Substitutions in a minibinder against a Rhizoctonia solani lectin domain

The target, from a ricin B lectin domain-containing protein of Rhizoctonia solani: MSRFPTLLTALSMLSAILTPALTLDPGVYTITHTTTDNKTVFLDSEYGHNEEIQLNRPRKGDNGQLWRVNPESNGAVSLENVKHQCALQKGTTAFGVPTIICSGNDVFNLTRVTFGGSNTYYVDLAYSDEPRRMASDCLFTDDPHTLCYNATLTLAKTPLKDGWFTFIAVDQSS

The starting design, an 81-residue minibinder: MKRIKVKAYRENGKIVVEVEDPDGEVFRLEFPPDVVEEELEVKKGDKTAKVHVRRKKDDLVIAVKVDDLTLPSPVVVKDFQ

The predicted pose of the binder on its target:
Amino acid sequence: MSRFPTLLTALSMLSAILTPALTLDPGVYTITHTTTDNKTVFLDSEYGHNEEIQLNRPRKGDNGQLWRVNPESNGAVSLENVKHQCALQKGTTAFGVPTIICSGNDVFNLTRVTFGGSNTYYVDLAYSDEPRRMASDCLFTDDPHTLCYNATLTLAKTPLKDGWFTFIAVDQSS
Amino acid sequence: MKRIKVKAYRENGKIVVEVEDPDGEVFRLEFPPDVVEEELEVKKGDKTAKVHVRRKKDDLVIAVKVDDLTLPSPVVVKDFQ
């Protein structure tokens, strides 16, 4: 009866909790989202420092769609734009709507989306009194130029799929 | 249910922003063709529509509020000529 190594079992479960599968490796990534109409859009600091982050079609050869994942305290990360050297930060638009801009250095918790495919995460503002999640806010118009080009910060509970972001490492050997 | 719809176009040397609220009321605002950043409002009956336009490179970034109903994010009109 007392031959069960309870301490050894507890150590095994602790080791599983600390596995690297819970941590995205530091590096440079594209960060993508699949829209409800099945288009792939890229997190993009097209407008630069202190401006809103967009979700754009691919702009080949433009480092504005490349993001450096930097480890921060307690497993959080900062997300720095390769072109502009600013990082994702909470901001507001006109009329007080929360959004995401490229400016200071807010930190985010990446939560794995188990059914979202490889390297797909929720991107949640860390250390916030009001929990906020990065999301696509697609406004449907008849104008094809306005579809799904805006990233925002919404309450962390919703939307679920609108908050799915896939991190694709930039392969230097390609 | 209720969606604010937005479109923007050029007419008679102005930038026109049309806003349709969920009740079908249409608000029309005219901005200078060379607008960089401007907020206008228009009243129609007992409603007030507010529209904030910013030009970013070749794009327009349009925020809209009709009374207490605010678009949850701005509309981006890419490559607005």
């Amino acid at each position: 009866m007392s031959r069960f190594p309870t301490l050894l079992t507890a150590l095994s479960m602790l080791s599983a909790i600390l596995t690297p599968a819970l941590t995205l490796d530091p590096g440079v990534y594209t960060i993508t989202h699949t829209t409800t109409d099945n288009k792939t859009v890229f997190l993009d600091s097209e407008y630069g420092h202190n401006e809103e982050i967009q979700l754009n079609r691919p702009r080949k050869g433009d480092n504005g769609q490349l993001w450096r994942v930097n480890p921060e305290s307690n497993g959080a990360v900062s997300l720095e734009n390769v072109k502009h050297q600013c990082a994702l930060q909470k901001g507001t638009t006109a009329f007080g709507v929360p959004t995401i801009i490229c400016s200071g250095n807010d930190v985010f918790n990446l939560t794995r989306v188990t059914f979202g495919g490889s390297n797909t995460y929720y991107v949640d503002l860390a250390y916030s009194d009001e929990p906020r999640r990065m999301a696509s806010d697609c406004l449907f118009t008849d104008d094809p130029h306005t579809l799904c080009y805006n990233a925002t910060l919404t309450l962390a509970k919703t939307p679920l799929k609108d908050g799915w972001f896939t991190f694709i490492a930039v392969d230097q050997s390609s | 249910m209720k969606r604010i719809k937005v479109k923007a176009y050029r007419e008679n040397g102005k930038i026109v922003v049309e806003v349709e609220d969920p009740d079908g009321e249409v608000f029309r605002l005219e901005f200078p063709p060379d607008v960089v950043e401007e907020e206008l409002e228009v009243k129609k009956g007992d409603k007030t529509a507010k529209v904030h336009v910013r030009r970013k490179k070749d794009d327009l970034v349009i925020a809209v509020k009709v009374d207490d109903l605010t678009l949850p994010s701005p509309v981006v009109v890419k490559d607005f000529q």

The site was mostly loops. At one end the target presented Glu46, Tyr47, Glu51 and Glu52, an acidic patch around an aromatic ring, which the binder met with Arg54, Lys56, Lys57, Asp59 and Lys78. The target's Ala94 and Phe95 formed a nonpolar patch, with the binder's Glu39, Lys50, His52, Ala63 and Lys65 gathered around the phenylalanine. The binder's C-terminal stretch ran past target residues Val97, Asp137, Thr146 and Asn150.

All structures and binding changes described here were computed, and none was measured. Each design was compared with the baseline, the best sequence up to that point, and substitutions always refer to the binder.

The first design combined Arg54 to Gln, Leu71 to Ala and Val75 to Ile, and appeared neutral for predicted binding. Gln54 gave up the salt bridges to the target's Glu51 and Glu52, but the binder's Lys56 picked up Glu52, perhaps compensating. Ile75 lay against the target's Phe140 instead of Thr146, and position 71 only grazed Val97 with either side chain.

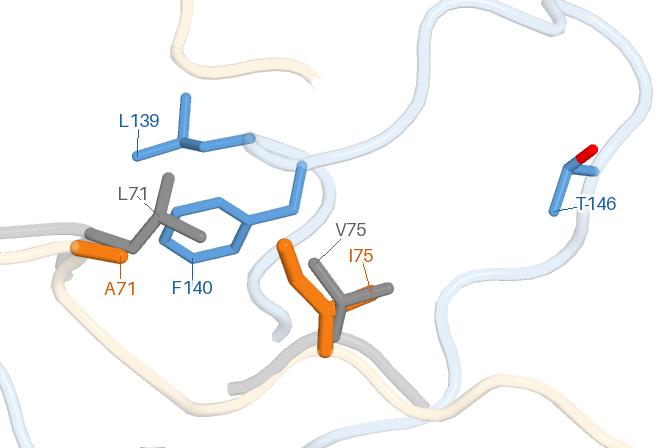
Val75 to Ile and Leu71 to Ala with target residues Leu139, Phe140 and Thr146; old side chains are gray, new ones orange and target residues blue. The close-ups each come from a single predicted structure, whose polar contacts are dashed; some don't hold up in repeat predictions, and the text doesn't count them.

With Ala63 changed to Phe, the binder was expected to grip about as tightly as the baseline. Alanine had touched only the target's Phe95, whereas the ring also reached Glu52, Thr93 and Ala94. The binder's Pro74 lost Thr93, however, so the extra bulk may have traded one contact for another.

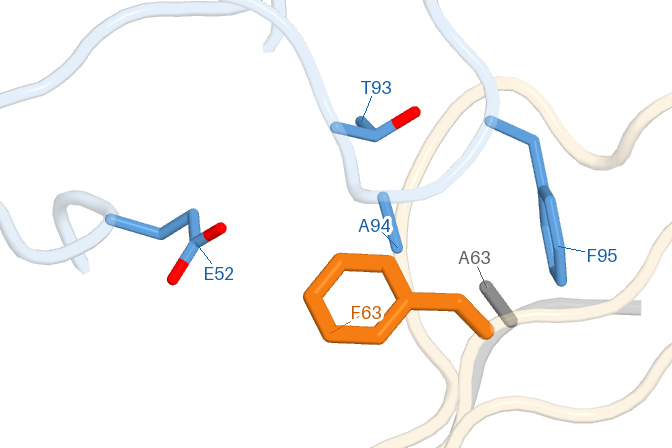
Ala63 to Phe with target residues Glu52, Thr93, Ala94 and Phe95.

The form carrying Lys50 to Glu and His52 to Leu performed on a par with the baseline in the predictions. Glu50 still rested against the target's Phe95, suggesting that this contact depends little on charge. Leu52 kept Ala94 but lost Phe95, and the binder's Arg54 let go of Glu51, with no evident net cost.

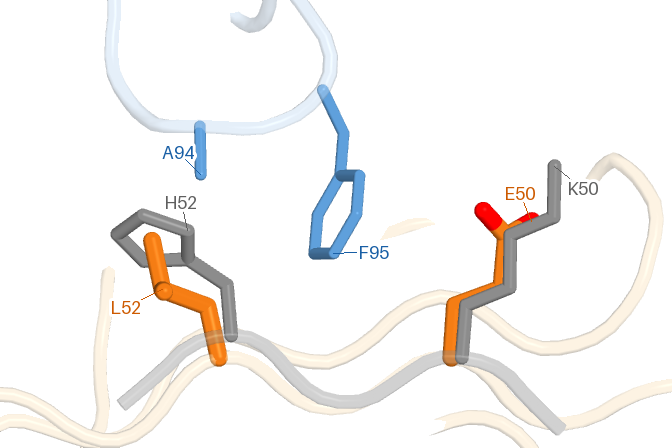
His52 to Leu and Lys50 to Glu with target residues Ala94 and Phe95.

Together, Glu39 to Asp, Lys50 to Tyr and Ser73 to Leu made the modelled interaction weaker, and the starting design remained the baseline. The shorter Asp39 no longer reached the target's Phe95, though Tyr50 stayed against it. Ser73 had hydrogen-bonded to the target's Asp137; leucine instead set a hydrocarbon against Asp137, Asn150 and Thr152. Covering polar groups without offering them a partner is usually costly, but the other substitutions may have contributed.

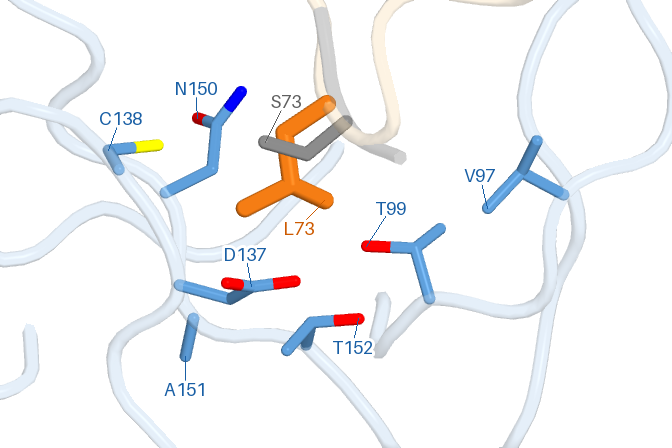
Ser73 to Leu with target residues including Asp137, Asn150 and Thr152.

Next came His52 to Glu with Val64 to Thr, and predicted affinity held steady. Glu52 of the binder kept the histidine's contacts with the target's Ala94 and Phe95, while position 64 remained at the fringe of Phe95. A new hydrogen bond from the backbone of the binder's Pro72 to the target's Thr152 brought no clear gain.

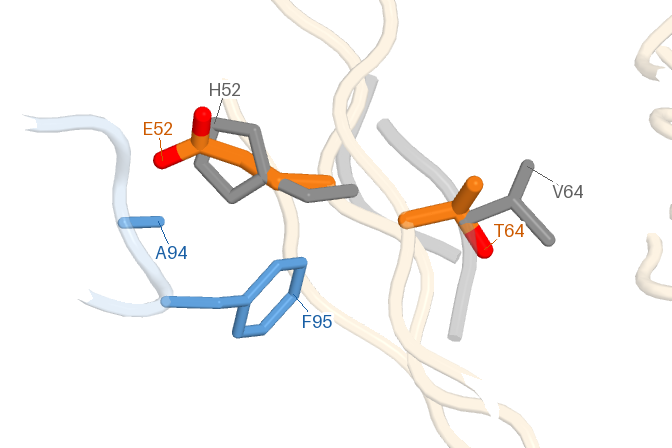
His52 to Glu and Val64 to Thr with target residues Ala94 and Phe95.

Arg3 to Ile appeared to leave computed binding unchanged. Both side chains leaned on the target's Phe140 from the binder's N-terminal loop, so the positive charge seemed dispensable for that contact.

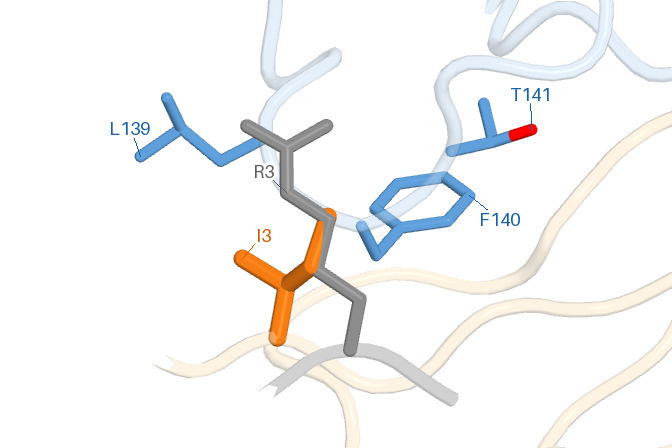
Arg3 to Ile with target residues Leu139, Phe140 and Thr141.

With Arg3 changed to Phe, the binder was predicted to hold the target about as firmly as the baseline did. The ring also met the target's Phe140, and the Pro72 backbone bond to Thr152 reappeared. Basic, aliphatic and aromatic side chains had now fared alike, suggesting that little depended on position 3.

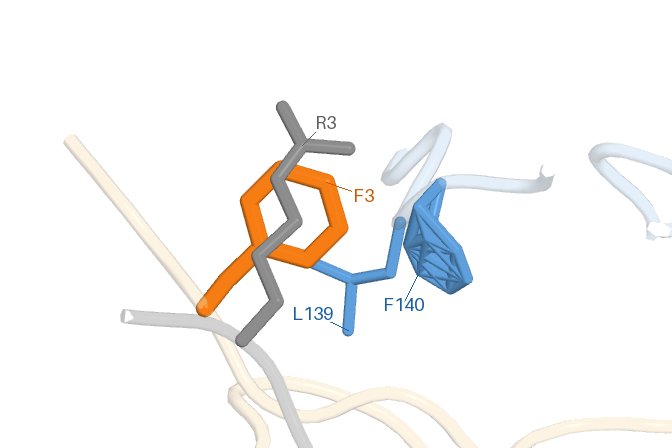
Arg3 to Phe with target residues Leu139 and Phe140.

The design with Lys57 to Arg, Ala63 to Arg and Ser73 to Leu performed worse than the baseline in the modelling and was dropped. Arg57 kept the hydrogen bond to the backbone of the target's Glu46 and added contact with Tyr47. Arg63 made a salt bridge to Glu52 and a hydrogen bond to Thr93, but the binder's Arg54 lost Glu52, and Pro74 lost both Thr93 and its backbone bond to Asn150. Leu73 again replaced the hydrogen bond to Asp137 with nonpolar bulk. Its presence in both weakened designs made it a suspect, although it was never tested alone.

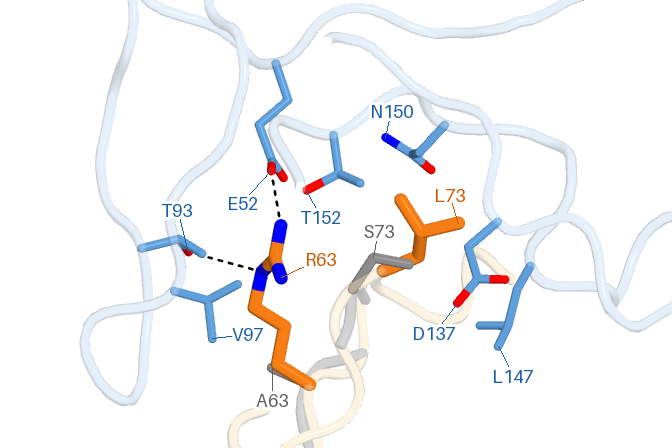
Ser73 to Leu and Ala63 to Arg with target residues including Glu52, Thr93, Asp137 and Asn150.

Relative to the baseline, Lys65 to Gly with Lys78 to Ser made the predicted interaction far weaker. Lys65 had lain against the target's Phe95, while Lys78 had paired with Glu46 and touched Tyr149. The variant could not be placed reliably on the target, so its contacts are unknown. Losing long side chains at both patches, or loosening a strand with glycine, might account for the drop.

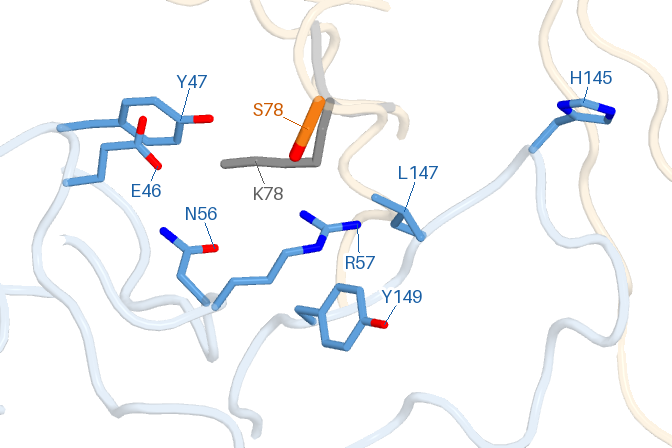
Lys78 to Ser with target residues including Glu46, Tyr47 and Tyr149.

The binder was then modified by Ser73 to Gly and Val77 to Thr, and its expected affinity stayed level. Gly73 gave up the hydrogen bond to the target's Asp137 and only brushed Val97 and Thr152, while Thr77 touched Leu147 in place of Thr146. That hydrogen bond therefore looked expendable. If Leu73 had done harm earlier, its bulk was the likelier reason.

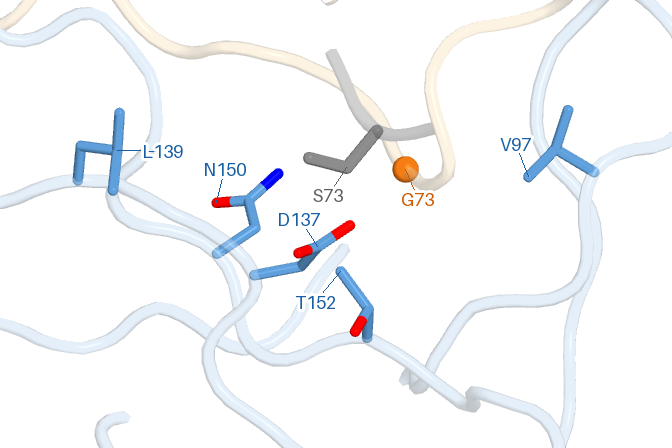
Ser73 to Gly with target residues including Val97, Asp137 and Thr152.

Val61 to His with Val64 to Ala appeared to boost predicted binding, and this design became the baseline. Val61 had scarcely reached the target's Tyr47. Histidine lay against that ring and hydrogen-bonded to both Tyr47 and Glu52, and the binder's Lys57 also came into contact with Tyr47. A polar ring suits this mixture of aromatic and acidic groups. Since position 64 stayed marginal to Phe95, His61 was the more plausible contributor, though the pair was not separated.

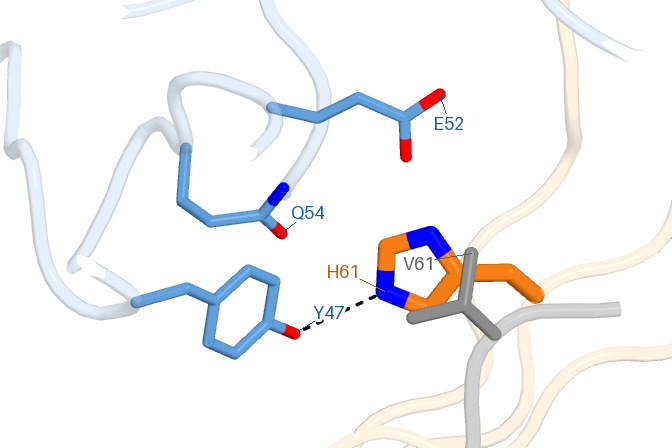
Val61 to His with target residues Tyr47, Glu52 and Gln54.

Once Arg54 to Lys, Lys65 to Leu and Thr70 to Val were added, the binder was expected to grip more tightly than the baseline, and all three were carried forward. Lys54 preserved the salt bridge to the target's Glu51. Leu65 kept the contact with Phe95 without bringing a charge to it, and Val70 settled against Val97, which threonine had only skimmed in the preceding baseline. Better nonpolar matching is a reasonable reading of the combined gain. Elsewhere, the binder's Ser73 gained Asn150 and Pro74 gained Glu52, while Lys78 lost Tyr149.

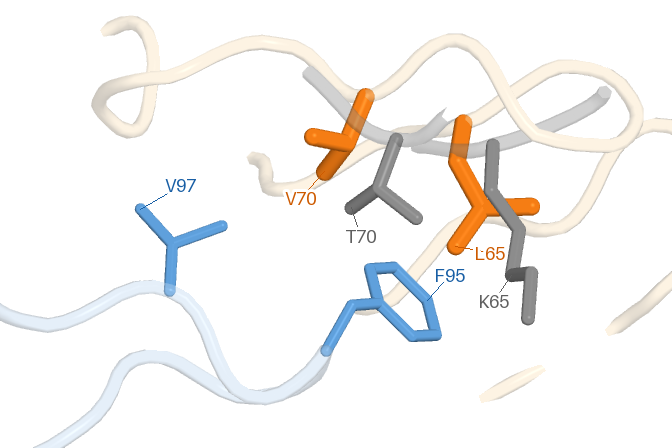
Thr70 to Val and Lys65 to Leu with target residues Phe95 and Val97.

The Asp59 to His form was predicted to perform far worse than the baseline and was not kept. Aspartate had sat close to the like-charged Glu46 of the target, and histidine removed that apparent repulsion while still touching and hydrogen-bonding to Tyr47. The binder's Lys54 lost its salt bridge to Glu51 and Ser73 lost Asn150, but earlier designs had tolerated losing that bridge. The contacts do not readily explain so large a drop.

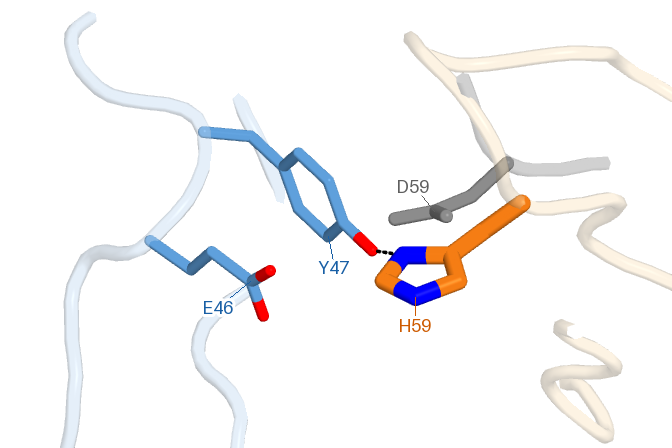
Asp59 to His with target residues Glu46 and Tyr47.

Ala64 to Thr, Leu65 to Lys and Val70 to Gly together made the computed interaction far weaker, so the baseline stood. Thr64 remained peripheral and Lys65 still touched the target's Phe95, but Gly70 had no lasting contact where valine had covered Val97. At the acidic patch, the binder's Lys54 and Lys56 lost a salt bridge and a close contact, respectively, with Glu51, and Lys57 left Tyr47. Undoing the nonpolar fit may have unsettled the wider interface, although no single substitution could be blamed.

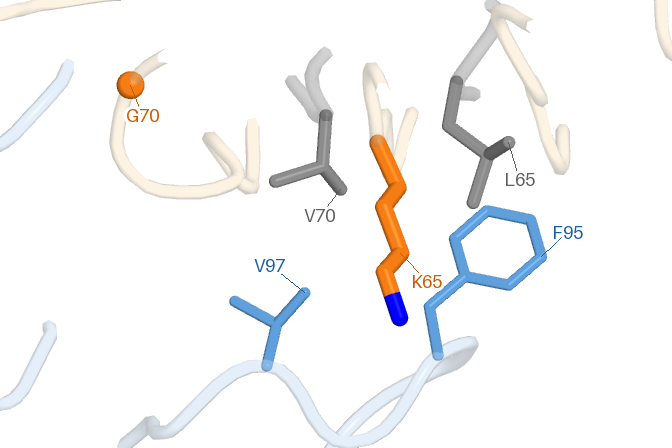
Leu65 to Lys and Val70 to Gly with target residues Phe95 and Val97.

Ala63 to Gln raised the predicted affinity and was kept. Where alanine had touched only the target's Phe95, glutamine lay along Ala94 and Phe95 and hydrogen-bonded to Thr93, and the binder's Val70 gained contact with Phe95. Phenylalanine had offered bulk without that bond, while arginine had made it but coincided with lost contacts nearby. A moderate, uncharged polar side chain seemed to fit, although those alternatives were tried on an earlier baseline.

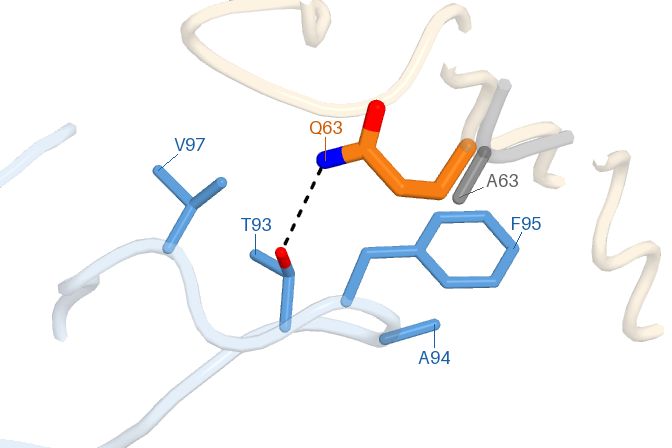
Ala63 to Gln with target residues Thr93, Ala94, Phe95 and Val97.

This was the best design overall, predicted to bind far better than the start and with a confidently modelled interface. It carried Lys54, His61, Gln63, Ala64, Leu65 and Val70.

Its sequence: MKRIKVKAYRENGKIVVEVEDPDGEVFRLEFPPDVVEEELEVKKGDKTAKVHVKRKKDDLHIQALVDDLVLPSPVVVKDFQ

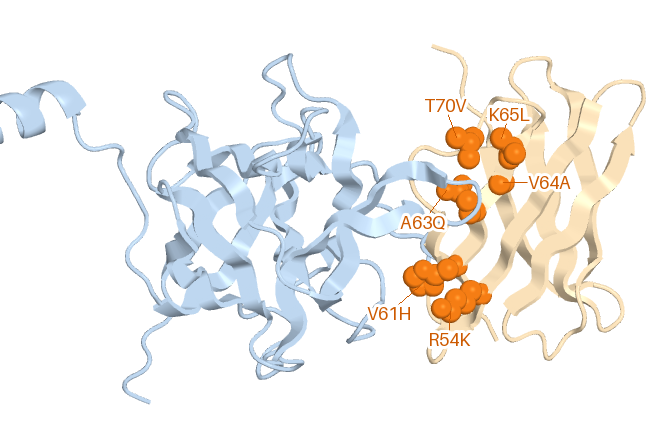
The whole final complex, with the target pale blue, the binder pale orange and side chains that differ from the start shown as orange spheres.

For this target, the predictions favor nonpolar cover over Phe95 and Val97, supplied by leucine at binder position 65 and valine at 70, with glutamine at 63 reaching the target's Thr93. At the acidic patch they favor histidine at binder position 61 and aspartate at 59, both hydrogen-bonding to the target's Tyr47. Around these, the binder's lysines at 54, 56 and 78 paired with target glutamates, and Lys57 bonded to the backbone of Glu46. Binder positions 3 and 52 tolerated varied chemistry, and 73 seemed best kept small.

The clearest thing to avoid is histidine at 59, however unfavorable the aspartate looks beside the target's Glu46. Leucine at 73, glycine at 65 or 70 and serine at 78 also appeared only in designs predicted to bind more weakly, though always alongside other substitutions.